# Editing a nanobody against an Xcc1710-like protein

The target is an Xcc1710-like domain-containing protein from Alphaproteobacteria.

Target sequence: MNDTPGDPAASYQVVERYGTGRFQISGQSFESSVLVFPERVQTWPIMTFAELDEAAFAPVLEAADEIELLLIGCGPRMELVSQAMRAPLRAAGIVIEPMDTGAAARTFNLLLSEDRRVAAGLIALP

Starting nanobody: ELQLVESGGGLVQAGGSLTVSCAASGFIFRLSEMGWSRQAPGKERELVAGINIGGNTAYADTVKGRFTISRDNAKNTLYLQMNSLKPEDTAMYYCARLRRGRRSRGVSVDYWGQGTQVTVSG

The predicted pose of the binder on its target:
Amino acid sequence: MNDTPGDPAASYQVVERYGTGRFQISGQSFESSVLVFPERVQTWPIMTFAELDEAAFAPVLEAADEIELLLIGCGPRMELVSQAMRAPLRAAGIVIEPMDTGAAARTFNLLLSEDRRVAAGLIALP
Amino acid sequence: ELQLVESGGGLVQAGGSLTVSCAASGFIFRLSEMGWSRQAPGKERELVAGINIGGNTAYADTVKGRFTISRDNAKNTLYLQMNSLKPEDTAMYYCARLRRGRRSRGVSVDYWGQGTQVTVSG
């Protein structure tokens, strides 16, 4: 019903490459941190994990009907996400899973290939 | 390699209690929706309990109020506590990894283990 043939679902996003300060996602290059949703990607004005705040999650909360899981690529290493930071996403039905950026990129590709309701916030590597 | 290994089954008297468990490996357990299915002799397999990645649970009407599903993500282990057991609960109990597609409705089982037998006498 919701998968109408007139405009079939677009290809899911794939994080193809990542490196210092950059990503290649479904053929497009980014020189910033990114928010990757199943069928779209946008820049994320977060340069380091320490800069994360509640406002950084606004686009994720707007997508709450689409996703159940937000992977956070914290940079070169996994960082801890406080319960206070998790609370607004939990109230919207979204679980946060932090890991290093490379792991988050690979996990996003894997879970989306399984048709999971997942997004990724990937903080660029220094 | 993905594995789900159930244990804890056995023979129990009607009205009694039993906990079965499932050791999971080969996938990211904490990011997976999990559940328990059962198959009684001569019947189709049915999903009786589910738990999502946020910890929210759902139960079949036939077990609601008597069965409790839980998970320990640190130990990659899923549990089913079964209370007030009845002879009709006799079945092979299977640990299941569940899947919800973005583009499909409902939930399906994408993998289950070998099962553990629960037999309720009386």
């Amino acid at each position: 019903m919701n998968d109408t043939p007139g405009d079939p679902a677009a290809s899911y996003q794939v994080v193809e490459r990542y490196g210092t300060g950059r990503f290649q996602i479904s053929g497009q290059s980014f020189e910033s941190s990114v928010l990757v949703f199943p069928e779209r990607v946008q820049t994320w004005p977060i340069m380091t994990f320490a800069e994360l705040d509640e406002a950084a999650f606004a686009p994720v909360l707007e997508a709450a009907d689409e996703i159940e899981l937000l992977l956070i690529g914290c940079g070169p290493r996994m960082e801890l996400v406080s319960q206070a930071m998790r609370a607004p996403l939990r109230a919207a039905g979204i679980v946060i899973e932090p890991m290093d950026t490379g792991a988050a990129a690979r996990t996003f590709n894997l879970l989306l290939s399984e048709d999971r309701r997942v997004a990724a916030g990937l903080i660029a590597l220094p | 390699e993905l594995q789900l290994v159930e244990s804890g089954g056995g023979l129990v008297q009607a009205g009694g209690s039993l906990t079965v468990s499932c050791a999971a490996s080969g996938f990211i357990f904490r990011l997976s929706e999990m559940g328990w299915s059962r198959q009684a002799p001569g019947k189709e397999r049915e999903l009786v309990a589910g738990i999502n990645i946020g910890g929210n649970t759902a139960y079949a009407d036939t077990v609601k109020g008597r069965f409790t599903i839980s998970r320990d993500n640190a130990k990659n282990t899923l549990y089913l506590q079964m209370n007030s057991l009845k002879p009709e609960d006799t079945a092979m109990y299977y640990c299941a990894r569940l899947r919800r597609g973005r583009r499909s409705r409902g939930v399906s089982v994408d993998y289950w283990g070998q099962g553990t037998q629960v037999t309720v006498s009386g």

The site spans target strands carrying L69, V95 and E97, helices carrying D65 and E114, and loops carrying Y12, P38, E39, D115, R116 and R117. All edits are in the nanobody's binding loops, CDR1 to CDR3, and numbering is sequential, with no antibody scheme applied. Every structure and binding outcome here is computed, not measured.

1. In CDR1, R30 forms a salt bridge with target E97, while CDR3's G106 and V109 make no stable contact. What is the net effect on binding of R30S, G106A and V109S? Prediction: a large loss. None of the new residues holds the target, and packing thins elsewhere. The lost salt bridge is the likeliest cause.

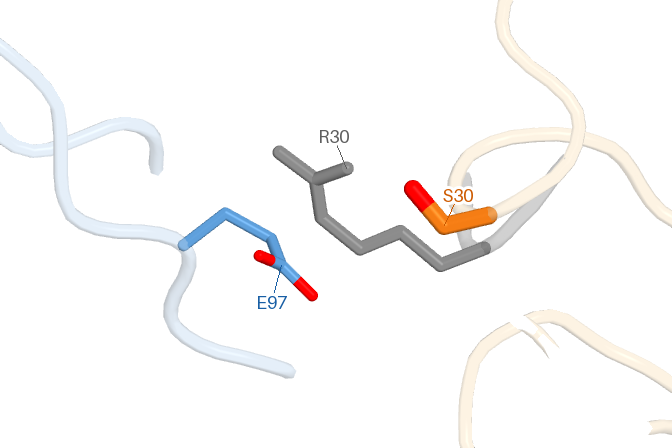
R30S beside target E97, with the old side chain gray, the new one orange and target residues blue. These views use one predicted model apiece and draw its polar contacts as dashes; the discussion ignores those that don't recur across predictions.

2. Next to R30, L31 rests against target L69 and E97, and its backbone hydrogen-bonds to target R116. CDR3's G101 grazes target D115. Is binding gained or reduced with R30H, L31Q and G101K? Prediction: greatly reduced. No reliable pose emerges, so blaming the lost charge and hydrophobic packing in CDR1 is only a guess.

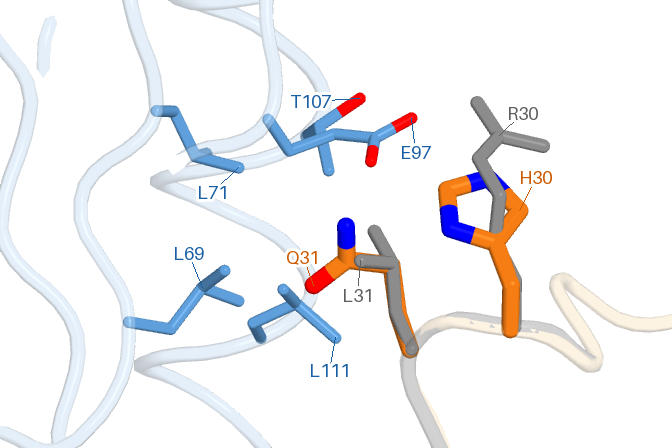
L31Q and R30H overlaid on the earlier pose, near target L69, L71 and E97.

3. Flexible G101 only brushes target D115. What happens to binding with G101P alone? Prediction: it likely goes up. Proline packs against D115 and may steady this version of the loop, although binder R103 loses a hydrogen bond to target Y12. G101P is carried forward.

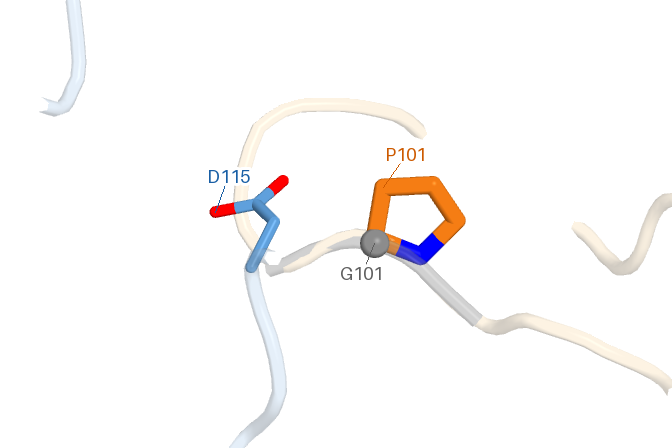
G101P beside target D115.

4. CDR1's S32 grazes target R116, P101 rests on target D115, and CDR3's R103 binds target E39 and D115. What is the net effect of S32D, P101G and R103G? Prediction: a large loss in binding. D32 gains a salt bridge to R116, but G103 loses contact and the pose shifts. Two added glycines may leave CDR3 too loose.

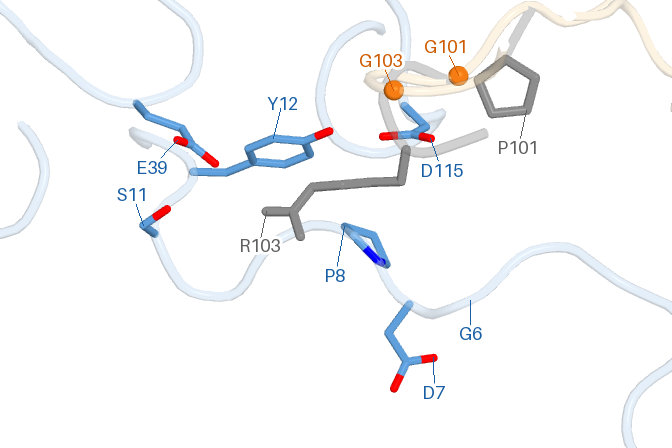
R103G and P101G near target Y12, E39 and D115.

5. In the best design so far, CDR3's R99 skims target E114 and D115, R100 skims target D115 and R117, and G106 has no partner. Is binding gained or reduced with R99H, R100T and G106R? Prediction: gained. H99 hydrogen-bonds to the E114 backbone and packs against D115, while binder R105 now reaches target D65 and R117. T100 makes little contact and R106 none that lasts, so histidine's fit is a plausible but unisolated cause. All three edits are kept.

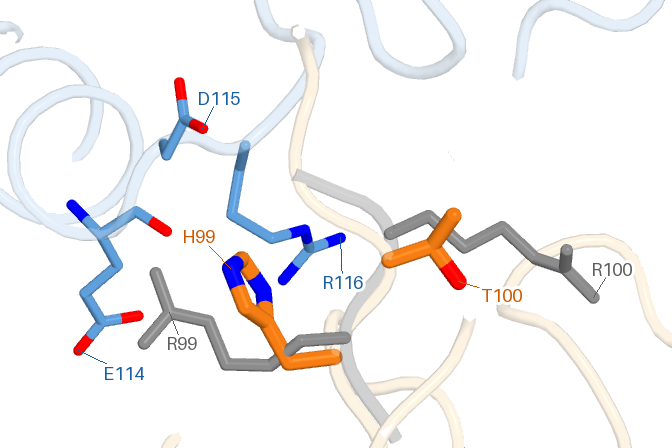
R99H and R100T near target E114, D115 and R116.

6. H99 now holds target E114 and D115, whereas CDR1's E33 and M34 have no stable contact. What happens to binding with E33Y, M34L and H99R? Prediction: it likely goes down. R99 forms a salt bridge with D115, but the bond to E114 goes, as does binder R102's packing on D115. Fit may matter more here than charge pairing.

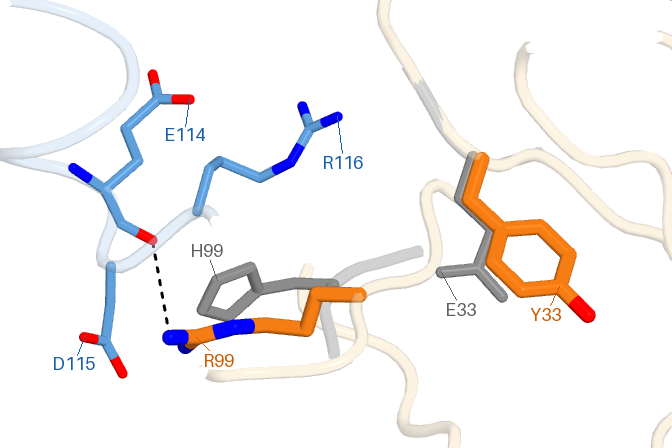
H99R and E33Y with target E114, D115 and R116.

7. CDR3's R102 lies against target Y12, P38, D115 and R117 and forms salt bridges with target E39 and E66. Binder R103 touches only lightly, and R105 bonds to the backbone of target D65. What is the net effect of R102K, R103Q and R105N? Prediction: a large loss in binding. K102 retains only the R117 contact, and the other two disengage. Positive charge at 102 seems insufficient by itself.

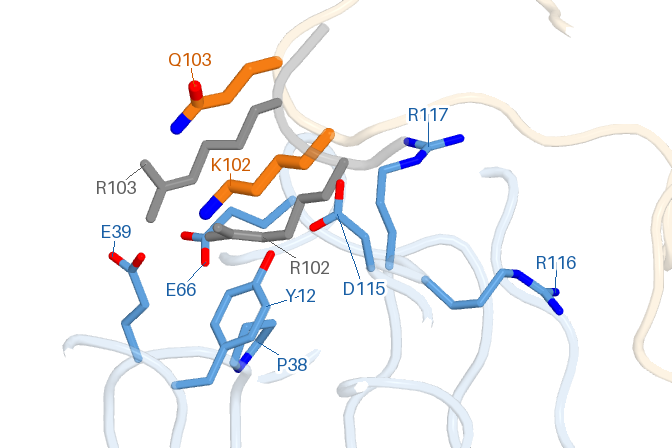
R102K and R103Q near target Y12, E39 and R117.

8. H99 engages target E114 and D115, P101 now just brushes D115, and R106 has no steady partner. Is binding gained or reduced with H99R, P101G and R106V? Prediction: greatly reduced. R99 keeps the bond to E114 but not the packing on D115. Such modest contact changes do not explain so large a drop.

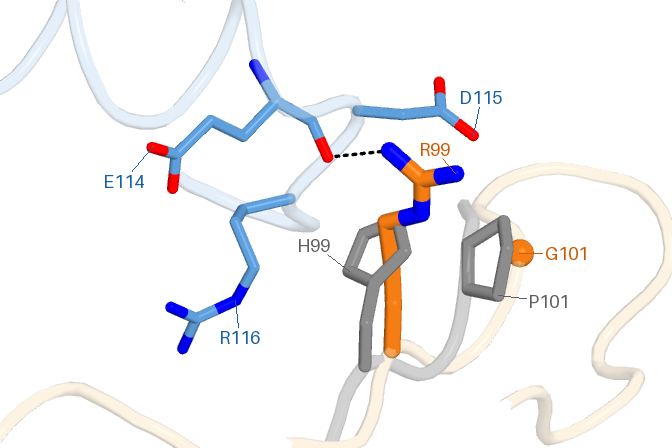
H99R and P101G near target E114, D115 and R116.

9. R102 pairs with target E39 and E66, R103 grazes target Y12, and R105 reaches target D65. What happens to binding with R102Y, R103E and R105D? Prediction: it likely falls sharply. The model finds no dependable pose. Trading three positive charges for two negative ones probably sets the loop against this acidic surface.

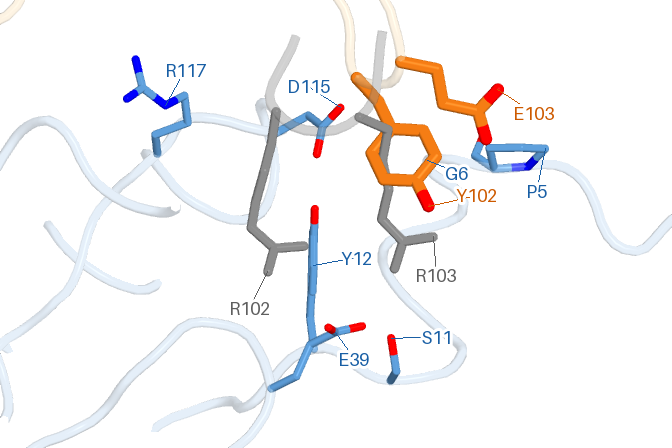
R102Y and R103E overlaid on the earlier pose, near target Y12, E39 and D115.

10. L31 sits on target L69 and E97, S32 skims target R116, and H99 holds target E114 and D115. What is the net effect of L31F, S32N and H99S? Prediction: a large loss in binding. F31 adds packing on target L111 and N32 hydrogen-bonds to R116, but S99 loses contact. Losing histidine may outweigh those additions, or the larger CDR1 residues may fit poorly.

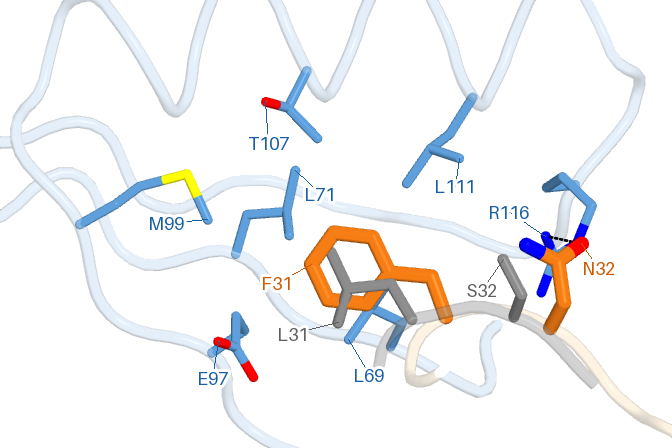
L31F and S32N near target L69, E97, L111 and R116.

11. R30 pairs with target E97, while CDR2's G54 grazes target V95 and P101 grazes target D115. Is binding gained or reduced with R30Y, G54R and P101N? Prediction: greatly reduced. R54 packs against target G93 and V95, but Y30 trades the salt bridge for a hydrogen bond, and binder R102 loses packing and a backbone bond with D115. Either loss could contribute.

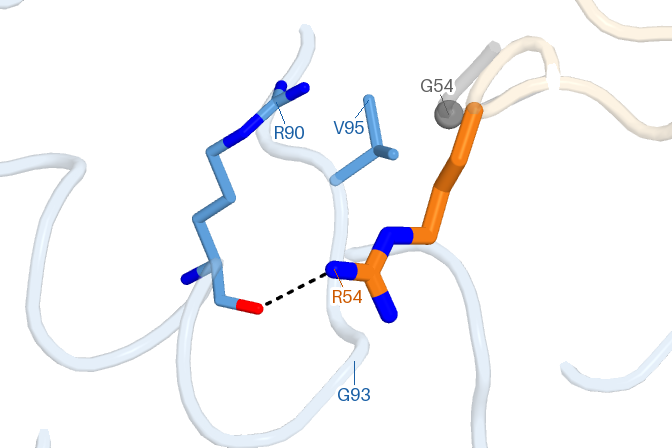
G54R near target R90, G93 and V95.

12. R30 binds target E97, P101 brushes target D115, and R105 contacts target D65 and R117. What happens to binding with R30T, P101I and R105Q? Prediction: it likely drops steeply. The pose is too uncertain to read contacts from, though removing arginines from two loops may loosen both at once.

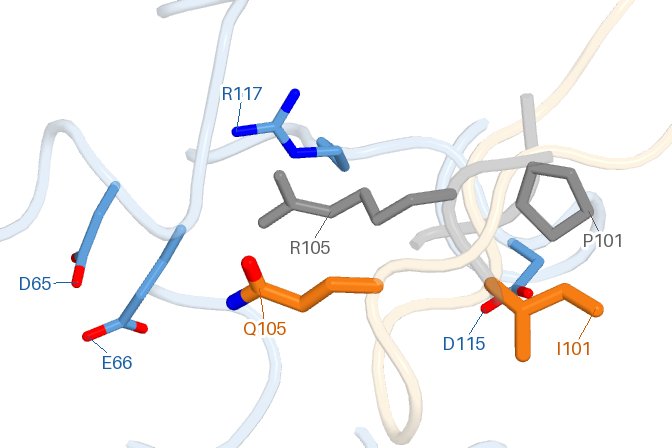
R105Q and P101I with target D65, D115 and R117.

13. CDR1's I28 skims target T107, while R30 forms a salt bridge with target E97, and R102 with target E39 and E66. What is the net effect of I28M, R30Y and R102M? Prediction: a loss in binding. M28 packs against target T107, L110 and L111, Y30 stays on E97, and M102 still covers target Y12, P38 and R117. This packing apparently falls short of replacing all the salt bridges together.

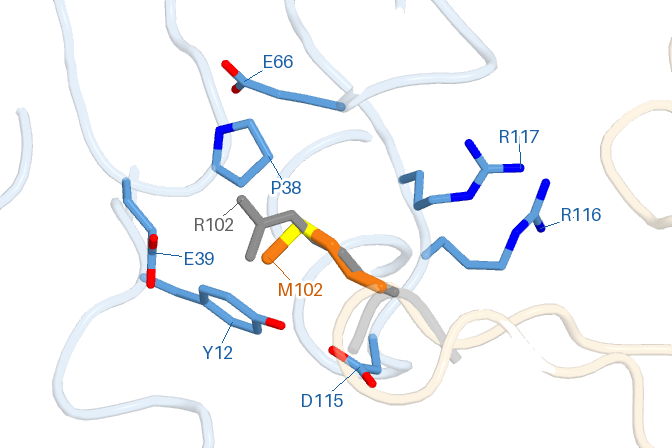
R102M near target Y12, P38, E39 and R117.

14. I28 and R103 touch the target lightly, while R102 is nestled against target Y12, P38 and D115. Is binding gained or reduced with I28Y, R102H and R103W? Prediction: greatly reduced. No trustworthy pose results. Rigid rings may fit badly here, and the lost charge may also matter.

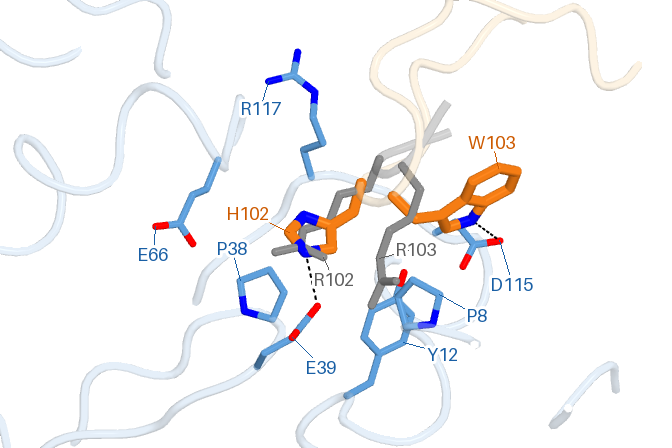
R102H and R103W with target Y12, P38, E39 and D115.

15. E33 has no stable contact, P101 grazes target D115, and R102 combines packing with salt bridges to target E39 and E66. What happens to binding with E33P, P101G and R102I? Prediction: it likely goes up. I102 packs against target Y12, P38, D115, R116 and R117, P33 brushes R116, and binder H99 adds a bond to the D115 backbone. Position 102 may need packing more than charge, and removing E33 may ease repulsion from target E68. Neither effect is isolated, and all three edits are kept.

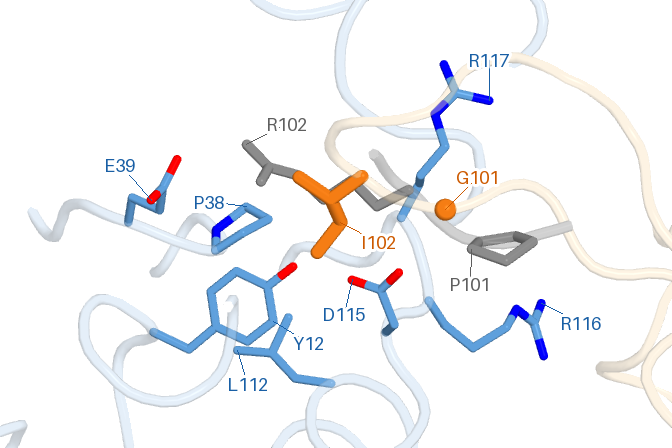
R102I and P101G near target Y12, P38, D115 and R117.

16. R30 both lies against target E97 and forms a salt bridge with it. What is the net effect of R30K? Prediction: about none. Lysine keeps the salt bridge without the packing, suggesting that charge is what counts here. The best design so far retains R30.

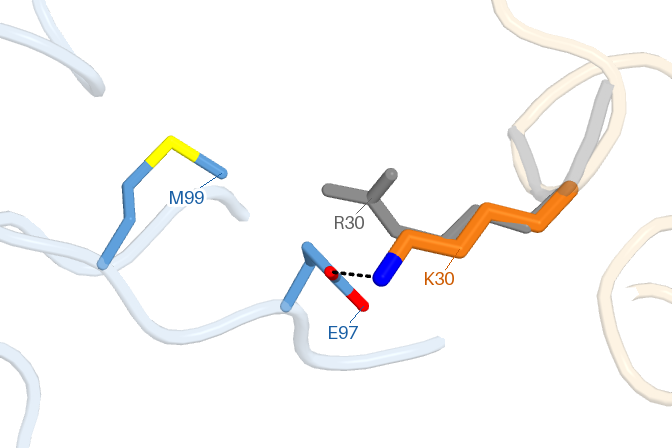
R30K near target E97 and M99.

The best design overall is variant 15, predicted to bind far better than the start. It carries E33P, R99H, R100T, R102I and G106R, with position 101 back to glycine.

Final nanobody: ELQLVESGGGLVQAGGSLTVSCAASGFIFRLSPMGWSRQAPGKERELVAGINIGGNTAYADTVKGRFTISRDNAKNTLYLQMNSLKPEDTAMYYCARLHTGIRSRRVSVDYWGQGTQVTVSG

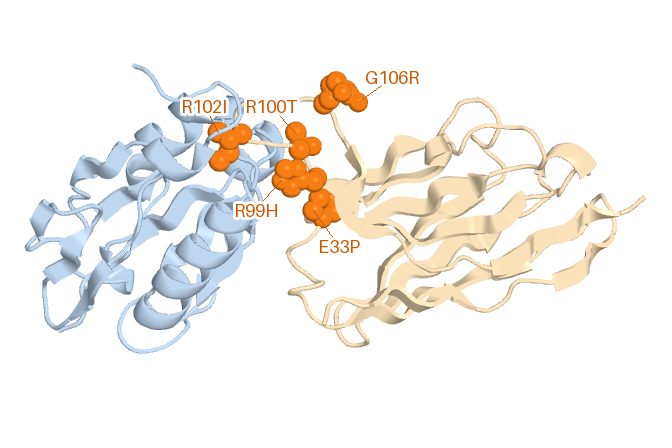
The final complex, with the target pale blue, the binder pale orange and side chains that differ from the start as orange spheres.

Against this target, the predictions favor a binder that holds two patches. On the strands, they favor arginine or lysine at binder position 30 to pair with target E97. Hydrophobic binder residues L31 and I53 cover target L69 and V95, though I53 is never varied.

At the target's loops, they favor histidine at binder position 99, bonding to the backbones of target E114 and D115, and a side chain such as isoleucine at 102, packed against target Y12 and P38. Around these, binder arginines R97, R103 and R105 meet target E114, E39 and the D65 backbone, respectively. Proline at 101 helps in one setting but is not required.

The predictions disfavor variants that neutralize position 30, replace H99, or put rings or acids at 102 and 103, although each of those lessons comes from combined edits. Added contacts alone do not ensure better predicted binding.